# Substitutions in an antibody Fv against TraD

An isoleucine on a helix of the conjugal transfer protein TraD sat at the centre of this site, with both antibody chains gathered around it and charged residues on either side. All structures and binding effects described here were predicted by computation, and none was measured.

Target sequence: MRKPRDIDSELAALEAKAKTLKERRVRQLGELVIATGADALDADILAGALLGAVAMKDAGAKEGWRKAGAAFFRSKERKSAPRSERQPDGTLPLDGGAASH

Starting Fv: VH: DVQLQESGPSLVKPSQTLSLTCSVTGDSIEYRAWSWIRKFPGNRLEYMGYVAVGGNTVYNPSLKSRISITRDTSKNQYYLDLNSVTTEDTATYYCANRLLDYWGQGTLVTVSA VL: DIVLTQSPATLSVTPGNSVSLSCRASQSVNNVLHWYQQKSHESPRLLIKYADELLSGIPSRFSGSGSGTDFTLSINSVETEDFGMYFCQQYYGVLWTFGGGTKLEIK

In silico complex, binder last:
Amino acid sequence: MRKPRDIDSELAALEAKAKTLKERRVRQLGELVIATGADALDADILAGALLGAVAMKDAGAKEGWRKAGAAFFRSKERKSAPRSERQPDGTLPLDGGAASH
Amino acid sequence: DVQLQESGPSLVKPSQTLSLTCSVTGDSIEYRAWSWIRKFPGNRLEYMGYVAVGGNTVYNPSLKSRISITRDTSKNQYYLDLNSVTTEDTATYYCANRLLDYWGQGTLVTVSA
Amino acid sequence: DIVLTQSPATLSVTPGNSVSLSCRASQSVNNVLHWYQQKSHESPRLLIKYADELLSGIPSRFSGSGSGTDFTLSINSVETEDFGMYFCQQYYGVLWTFGGGTKLEIK
């Protein structure tokens, strides 16, 4: 009785944690849109830009985007103590202005 | 580490333009959105607006006719201009990133004859 | 505009006691409500985002709850370093707005 219940409780805890992490990832993608100011675009324009980005095959264009994005993400540890270790910030790649966790 | 610091006059006369600079170190301002916020006496906070990539801006409608937020990526600075100030514009002014998790120290601006 | 109403305006507490600060929104903000602390002569410090996500480095005596229109910041066993202003802030609407603040002071 107790052991089967303990296993079910452990499974529920893992499912709850997985749900929390998935929700956090979605929030981080939204925070990227906000941190860049892209949320001010009309929805049709934003959607069209994202579709264009997904379809992009030109390596030169993608490299230009990669450089801009790298500059944006360079301060992922911006919530850390000033002048402390240059440790990679938290757990997630979309750390643009959001605290992780 | 990203650091933001406000600078500008601490005293401005009514009807003049309040002009402030935010100097950003530890990050390039080019691809992010950057905010101005003010705190009135009595602790009311007001989001004033932001400037983003390409110099694009969004302003609080209550300030739209008076506010201008600009940037200079070569100096890594962005700016607040608030026109036609009155004593009601006396506040502590903060620069911050768009998501408001990095703030400057704040600068008190008094509008007084 | 989404108006955030914080109560009480001032809360006097003896260190060691627990307190709750209220923030009520004029319309639903889902869970997109953040809590800031501002001590005297300091800039605001983000404590909690999305109603209940405590930021790394913030003491575990702080917690947040609520969704929709009614939100609470709780401080379990207040310490002397906790005195100052507390603001709620929403990003759900087009215009970002702040609550009027609650001053937490020593009794």

Numbering is sequential along each chain. Binder residues carry a VH or VL label, and unlabelled residues belong to TraD. The central isoleucine was I34, contacted at the start by VH R98, VH L99, VL Y91 and VL W96. Each step was made on the incumbent, the best design so far, and compared with it.

## Step 1: VH Y31K

VH Y31, in CDR-H1, lay against A68 and A71 and was changed to lysine. If this substitution went ahead, the prediction was that the incumbent would remain the better binder. The variant could not be placed reliably on TraD. A charged, flexible side chain was probably a poor cover for two alanine methyl groups.

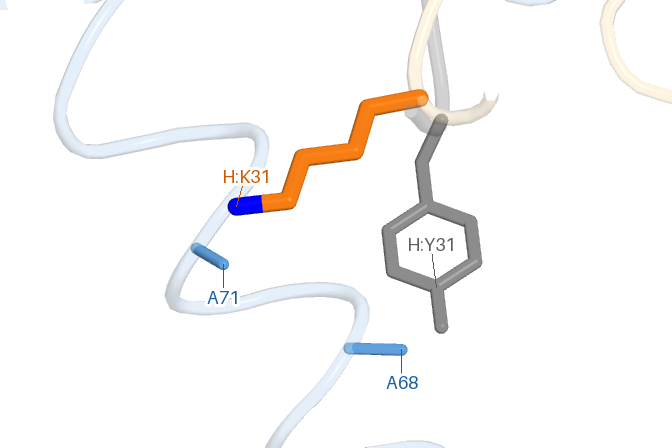
VH Y31K beside A68 and A71, with the old side chain gray, the new one orange and target residues blue. Throughout, dashed lines are the polar contacts of just the one model drawn; only those that persist from model to model count as bonds in the text.

## Step 2: VL Y91H

Histidine replaced VL Y91, a CDR-L3 residue resting on I34. With it swapped in, the Fv was predicted to bind much like the incumbent, which stayed. The smaller ring only grazed I34, and in the shifted pose VH L99 lost its contact with A35. Neither contact appeared indispensable.

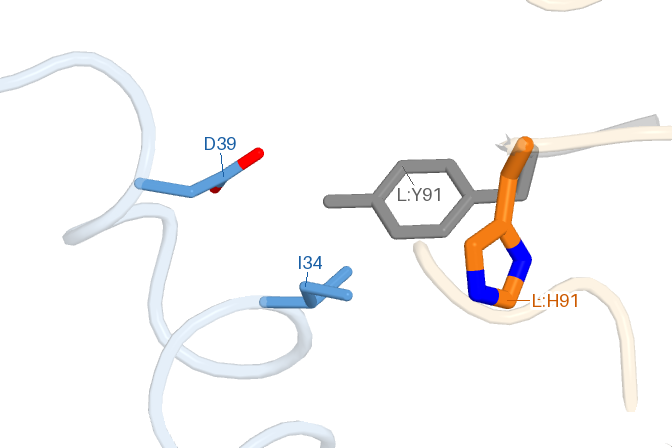
VL Y91H with target residues I34 and D39.

## Step 3: VL Y50V

VL Y50, in CDR-L2, lay against R27 and E31 and hydrogen-bonded to E31. The computed verdict on valine here was a loss. No dependable pose emerged, but a short side chain without a hydroxyl would be expected to give up both reach and the hydrogen bond.

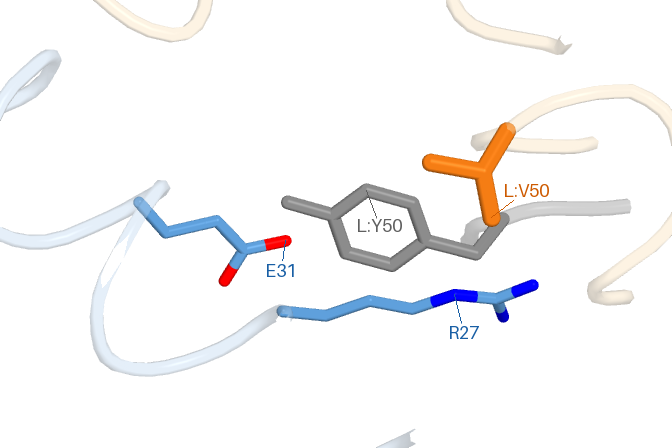
VL Y50V with target residues R27 and E31.

## Step 4: VH L99R

Arginine replaced VH L99, which nestled against E31, I34 and A35 from CDR-H3. The predicted consequence was weakened binding, and the new contacts were uncertain. Although E31 offered a possible charge partner, the nonpolar surface of I34 and A35 probably suited a compact hydrophobic residue better.

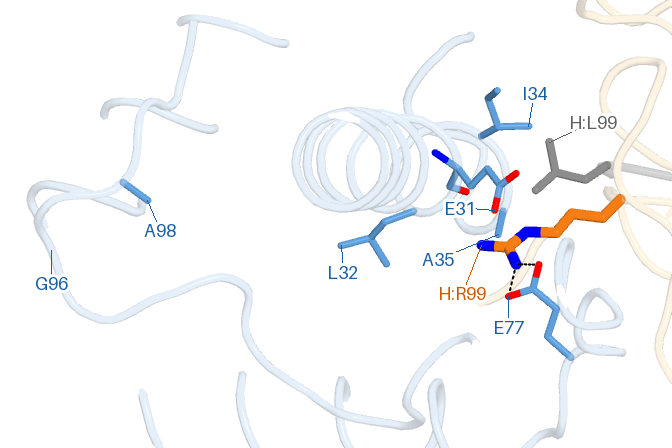
VH L99R among target residues including E31, L32, I34 and A35.

## Step 5: VL L54Y

VL L54, in CDR-L2, had no consistent contact with TraD. The tyrosine variant was expected to bind about as well as the incumbent and was not kept. The pose moved, the ring met R86, and VL E53 gained a salt bridge to R24. These additions may have been too exposed to water to contribute much.

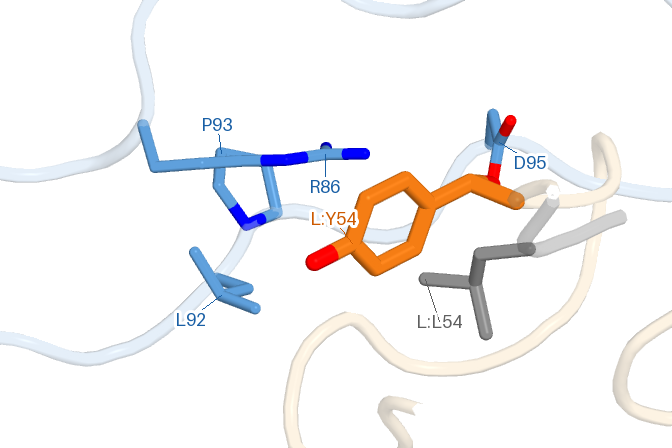
VL L54Y near R86, L92, P93 and D95, with the old binder overlaid on the new pose.

## Step 6: VL Y50L

VL Y50, the partner of R27 and E31, was next changed to leucine. Had this gone ahead, the incumbent would have been the better binder, according to the prediction. The pose was again unresolved. With both valine and leucine falling short, the position seemed to need the ring, the hydroxyl or both.

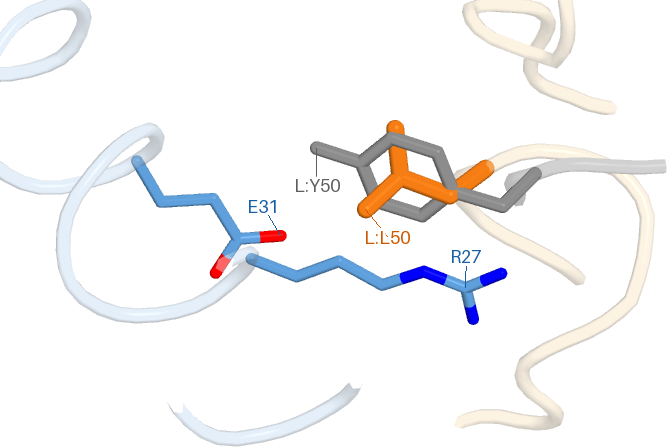
VL Y50L with target residues R27 and E31.

## Step 7: VH V53L

VH V53, in CDR-H2, only brushed T36. Swapping in leucine left modelled binding about level, so the incumbent stayed. Leucine found no lasting contact, and VH Y102 stopped resting against K79 as the pose shifted. Both spots were probably peripheral.

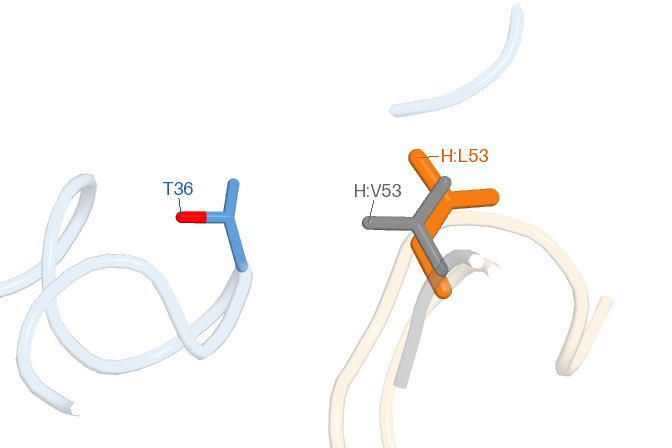
VH V53L with target residue T36.

## Step 8: VH Y50F

VH Y50, in CDR-H2, made glancing contact with G37, D39 and A40. Phenylalanine was assessed in its place, and the verdict was a predicted gain, making this the new incumbent.

The ring settled against G37 in a shifted pose, while VH Y102 lost its packing with K79. Glycine leaves the backbone open to a flat ring, and removing the hydroxyl plausibly allowed a closer approach without burying a polar group.

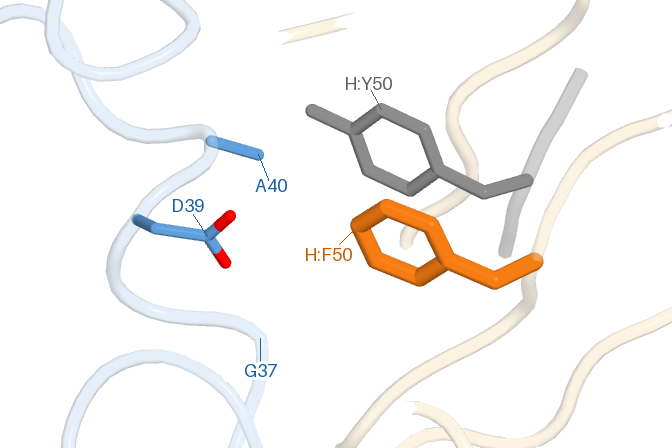
VH Y50F with target residues G37, D39 and A40.

## Step 9: VL N31L

Leucine replaced VL N31, a CDR-L1 residue at the fringe of R27. The computed consequence was preserved binding, and the substitution was set aside. The pose moved, but leucine also only skimmed R27, which suggested that polarity mattered little at this distance.

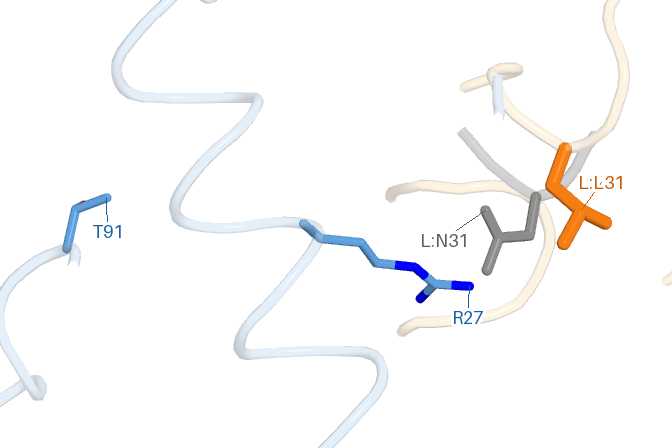
VL N31L with target residues R27 and T91.

## Step 10: VH R98T

VH R98, in CDR-H3, lay across I34 and A35 and formed a salt bridge with D39. The threonine variant was expected to bind less tightly than the incumbent. It gave no trustworthy pose. Arginine offers a long aliphatic stem and a positive tip, and threonine probably replaced neither.

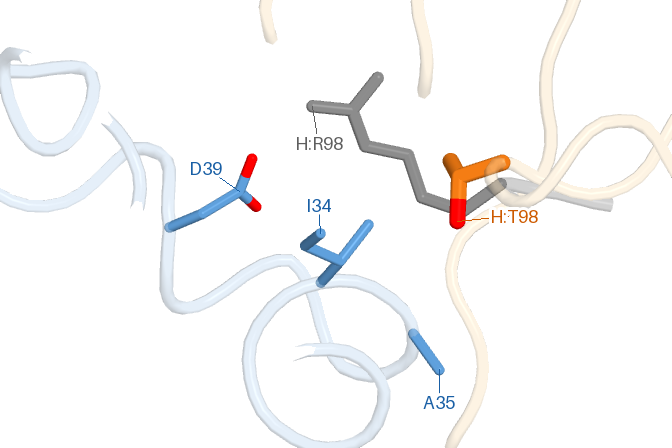
VH R98T near I34, A35 and D39, with the variant overlaid on the earlier design's pose.

## Step 11: VH R98Y

The same arginine, spanning I34, A35 and D39, was changed to tyrosine. If this went ahead, the incumbent was predicted to be the better binder by far. No reliable placement was found. Like threonine, tyrosine lacks the charge for D39, and its rigid ring may also have crowded the helix.

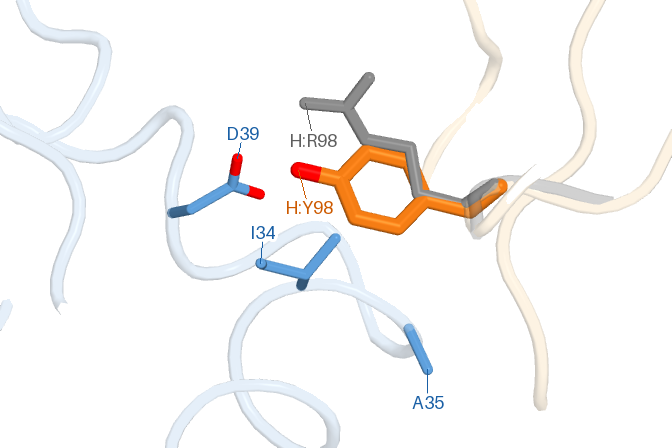
VH R98Y near I34, A35 and D39, with the variant overlaid on the earlier design's pose.

## Step 12: VH Y31L

In the incumbent, VH Y31 covered F72 as well as A68 and A71. With leucine swapped in, predicted binding ended up about the same, and tyrosine was retained.

Leucine held on to A71 and F72. In the altered pose, VH V53 gained packing and a backbone hydrogen bond with T36, and VL D52 paired with R27, but VH F50 came off G37. Those changes may have cancelled out. Taken with the lysine result, this suggested that nonpolar surface mattered more here than aromaticity.

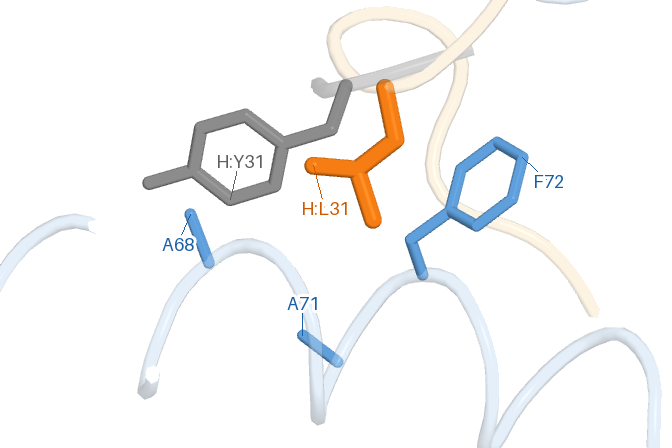
VH Y31L with target residues A68, A71 and F72.

## Step 13: VL E53Y

VL E53, in CDR-L2, formed a salt bridge with R27. The computed verdict on tyrosine was neutral, leaving the incumbent in place. The ring hardly reached R27, but the pose shifted and VH Y102 gained packing on K79 and a hydrogen bond to its backbone. Either the salt bridge was worth little or these contacts compensated.

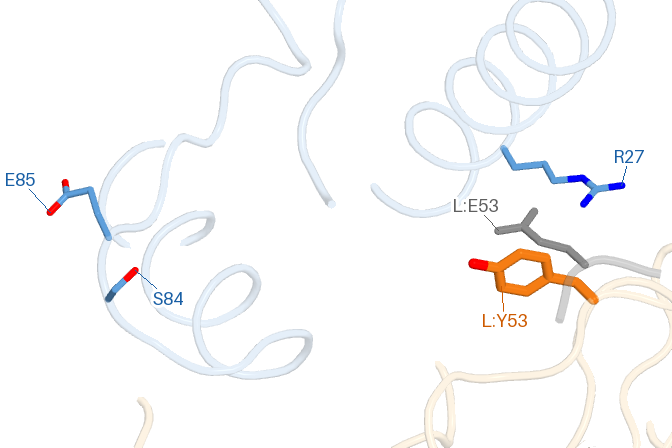
VL E53Y with target residues R27, S84 and E85.

## Step 14: VH V53I

Isoleucine replaced VH V53, still in faint contact with T36. The modelled result was essentially unchanged binding, so valine stayed. As with leucine, the pose moved and the larger side chain found no steady partner. An extra carbon apparently had nothing to fill.

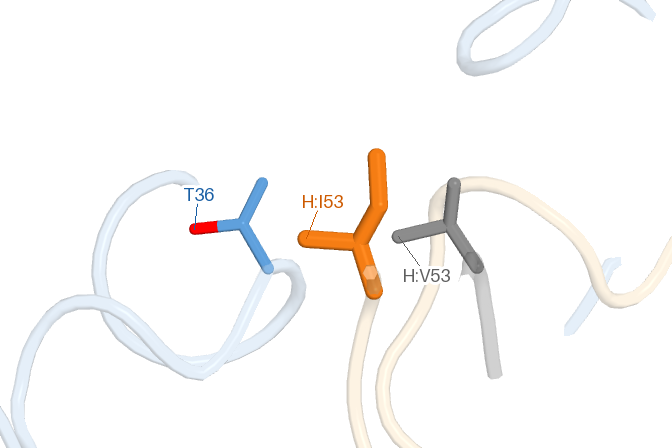
VH V53I with target residue T36.

## Step 15: VL L55M

VL L55, in CDR-L2, made no sustained contact with TraD. The methionine variant was expected to match the incumbent and was not carried forward. Despite a shift in pose, methionine did not engage the target either, as might be expected of a conservative change outside the contact surface.

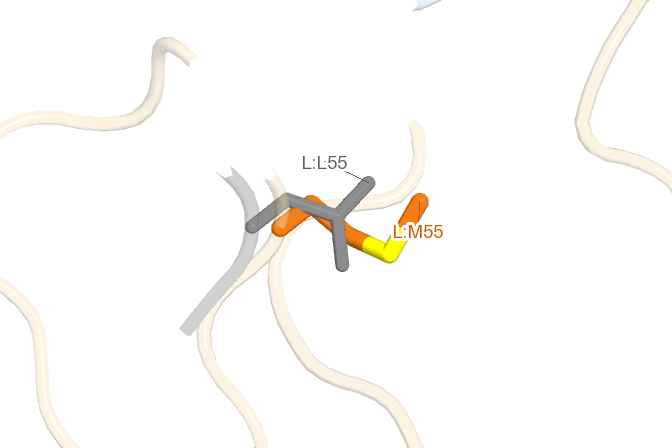
VL L55M with the old binder overlaid on the new pose and no target residue near enough to draw.

## Step 16: VH A33I

VH A33, in CDR-H1, shared a backbone-to-backbone hydrogen bond with A35 and was changed to isoleucine. Had this gone ahead, the incumbent would have been much the stronger predicted binder. The variant had no convincing pose. Such a bond brings two main chains close together, so a bulky, branched side chain probably forced them apart.

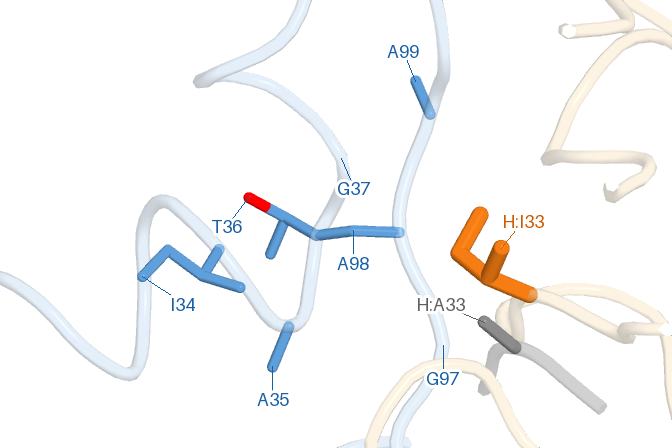
VH A33I among target residues including I34, A35, T36 and G37.

## Step 17: VL V32P

VL V32, in CDR-L1, had no regular contact with TraD. Swapping in proline gave a stronger predicted binder, which became the incumbent with VH Y50F still in place.

Proline made no steady contact either, but the pose shifted and VL Y91 gained a hydrogen bond to D39. The benefit was probably indirect. Proline restricts its backbone and may have helped position the neighbouring CDR-L3.

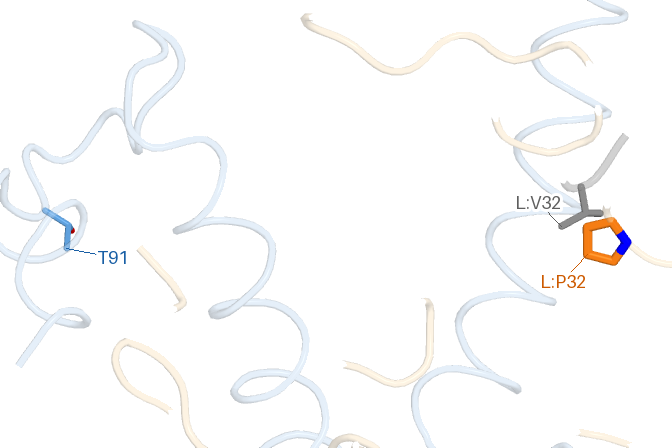
VL V32P with target residue T91.

## Step 18: VH D27P

Proline replaced VH D27, a CDR-H1 residue that touched S75 and hydrogen-bonded to it. The predicted consequence was strengthened binding, and the substitution was kept.

Proline still lay against S75, without the hydrogen bond. In the new pose, VH G26 made a backbone-to-backbone hydrogen bond with E77, and VH R32 bonded to the backbone of R74. A stiffer CDR-H1 may have lined up better with this target loop.

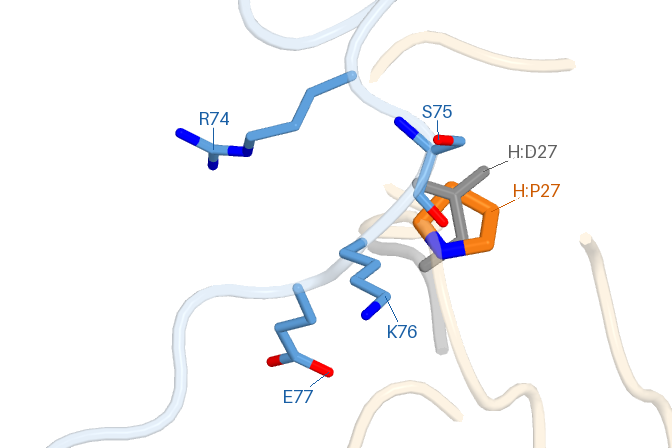
VH D27P near R74, S75, K76 and E77, with the old binder overlaid on the new pose.

## The design with VH Y50F, VL V32P and VH D27P

The best design overall carried these three substitutions. It was predicted to bind far better than the starting Fv, although confidence in its modelled interface was only moderate.

Final Fv: VH: DVQLQESGPSLVKPSQTLSLTCSVTGPSIEYRAWSWIRKFPGNRLEYMGFVAVGGNTVYNPSLKSRISITRDTSKNQYYLDLNSVTTEDTATYYCANRLLDYWGQGTLVTVSA VL: DIVLTQSPATLSVTPGNSVSLSCRASQSVNNPLHWYQQKSHESPRLLIKYADELLSGIPSRFSGSGSGTDFTLSINSVETEDFGMYFCQQYYGVLWTFGGGTKLEIK

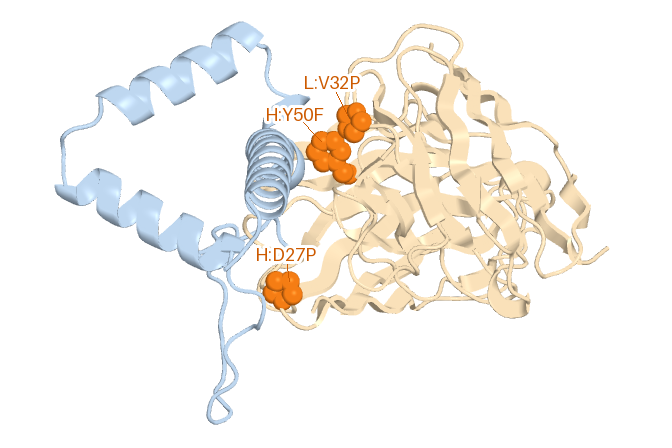
The whole final complex, with TraD pale blue, the Fv pale orange and side chains that differ from the start as orange spheres.

## What TraD wanted from a binder

On the central helix, the predictions favored nonpolar cover for I34 and A35, with polar partners for the acids on either side. VH R98 did both jobs, lying on the helix and pairing with D39, while VH L99 and VL W96 added hydrophobic contact. VL Y50 offered a ring and a hydrogen bond to E31, alongside a salt bridge from VL K49, and VL Y91 bonded to D39. VL D52 and VL E53 paired with R27, though the latter was replaceable.

Around that core, they favored a small residue at VH 33 beside A35, phenylalanine over tyrosine at VH 50 against G37, and an aromatic or aliphatic residue at VH 31 against A71 and F72. Prolines at VH 27 and VL 32 were also preferred, probably for their effect on loop shape.

The predictions argued against bulk at VH 33, positive charge at VH 31 or VH 99, aliphatic replacements for VL Y50, and giving up VH R98. The substitutions tried at VH 53, VL 31, VL 54 and VL 55 left computed binding about the same, even where new contacts appeared.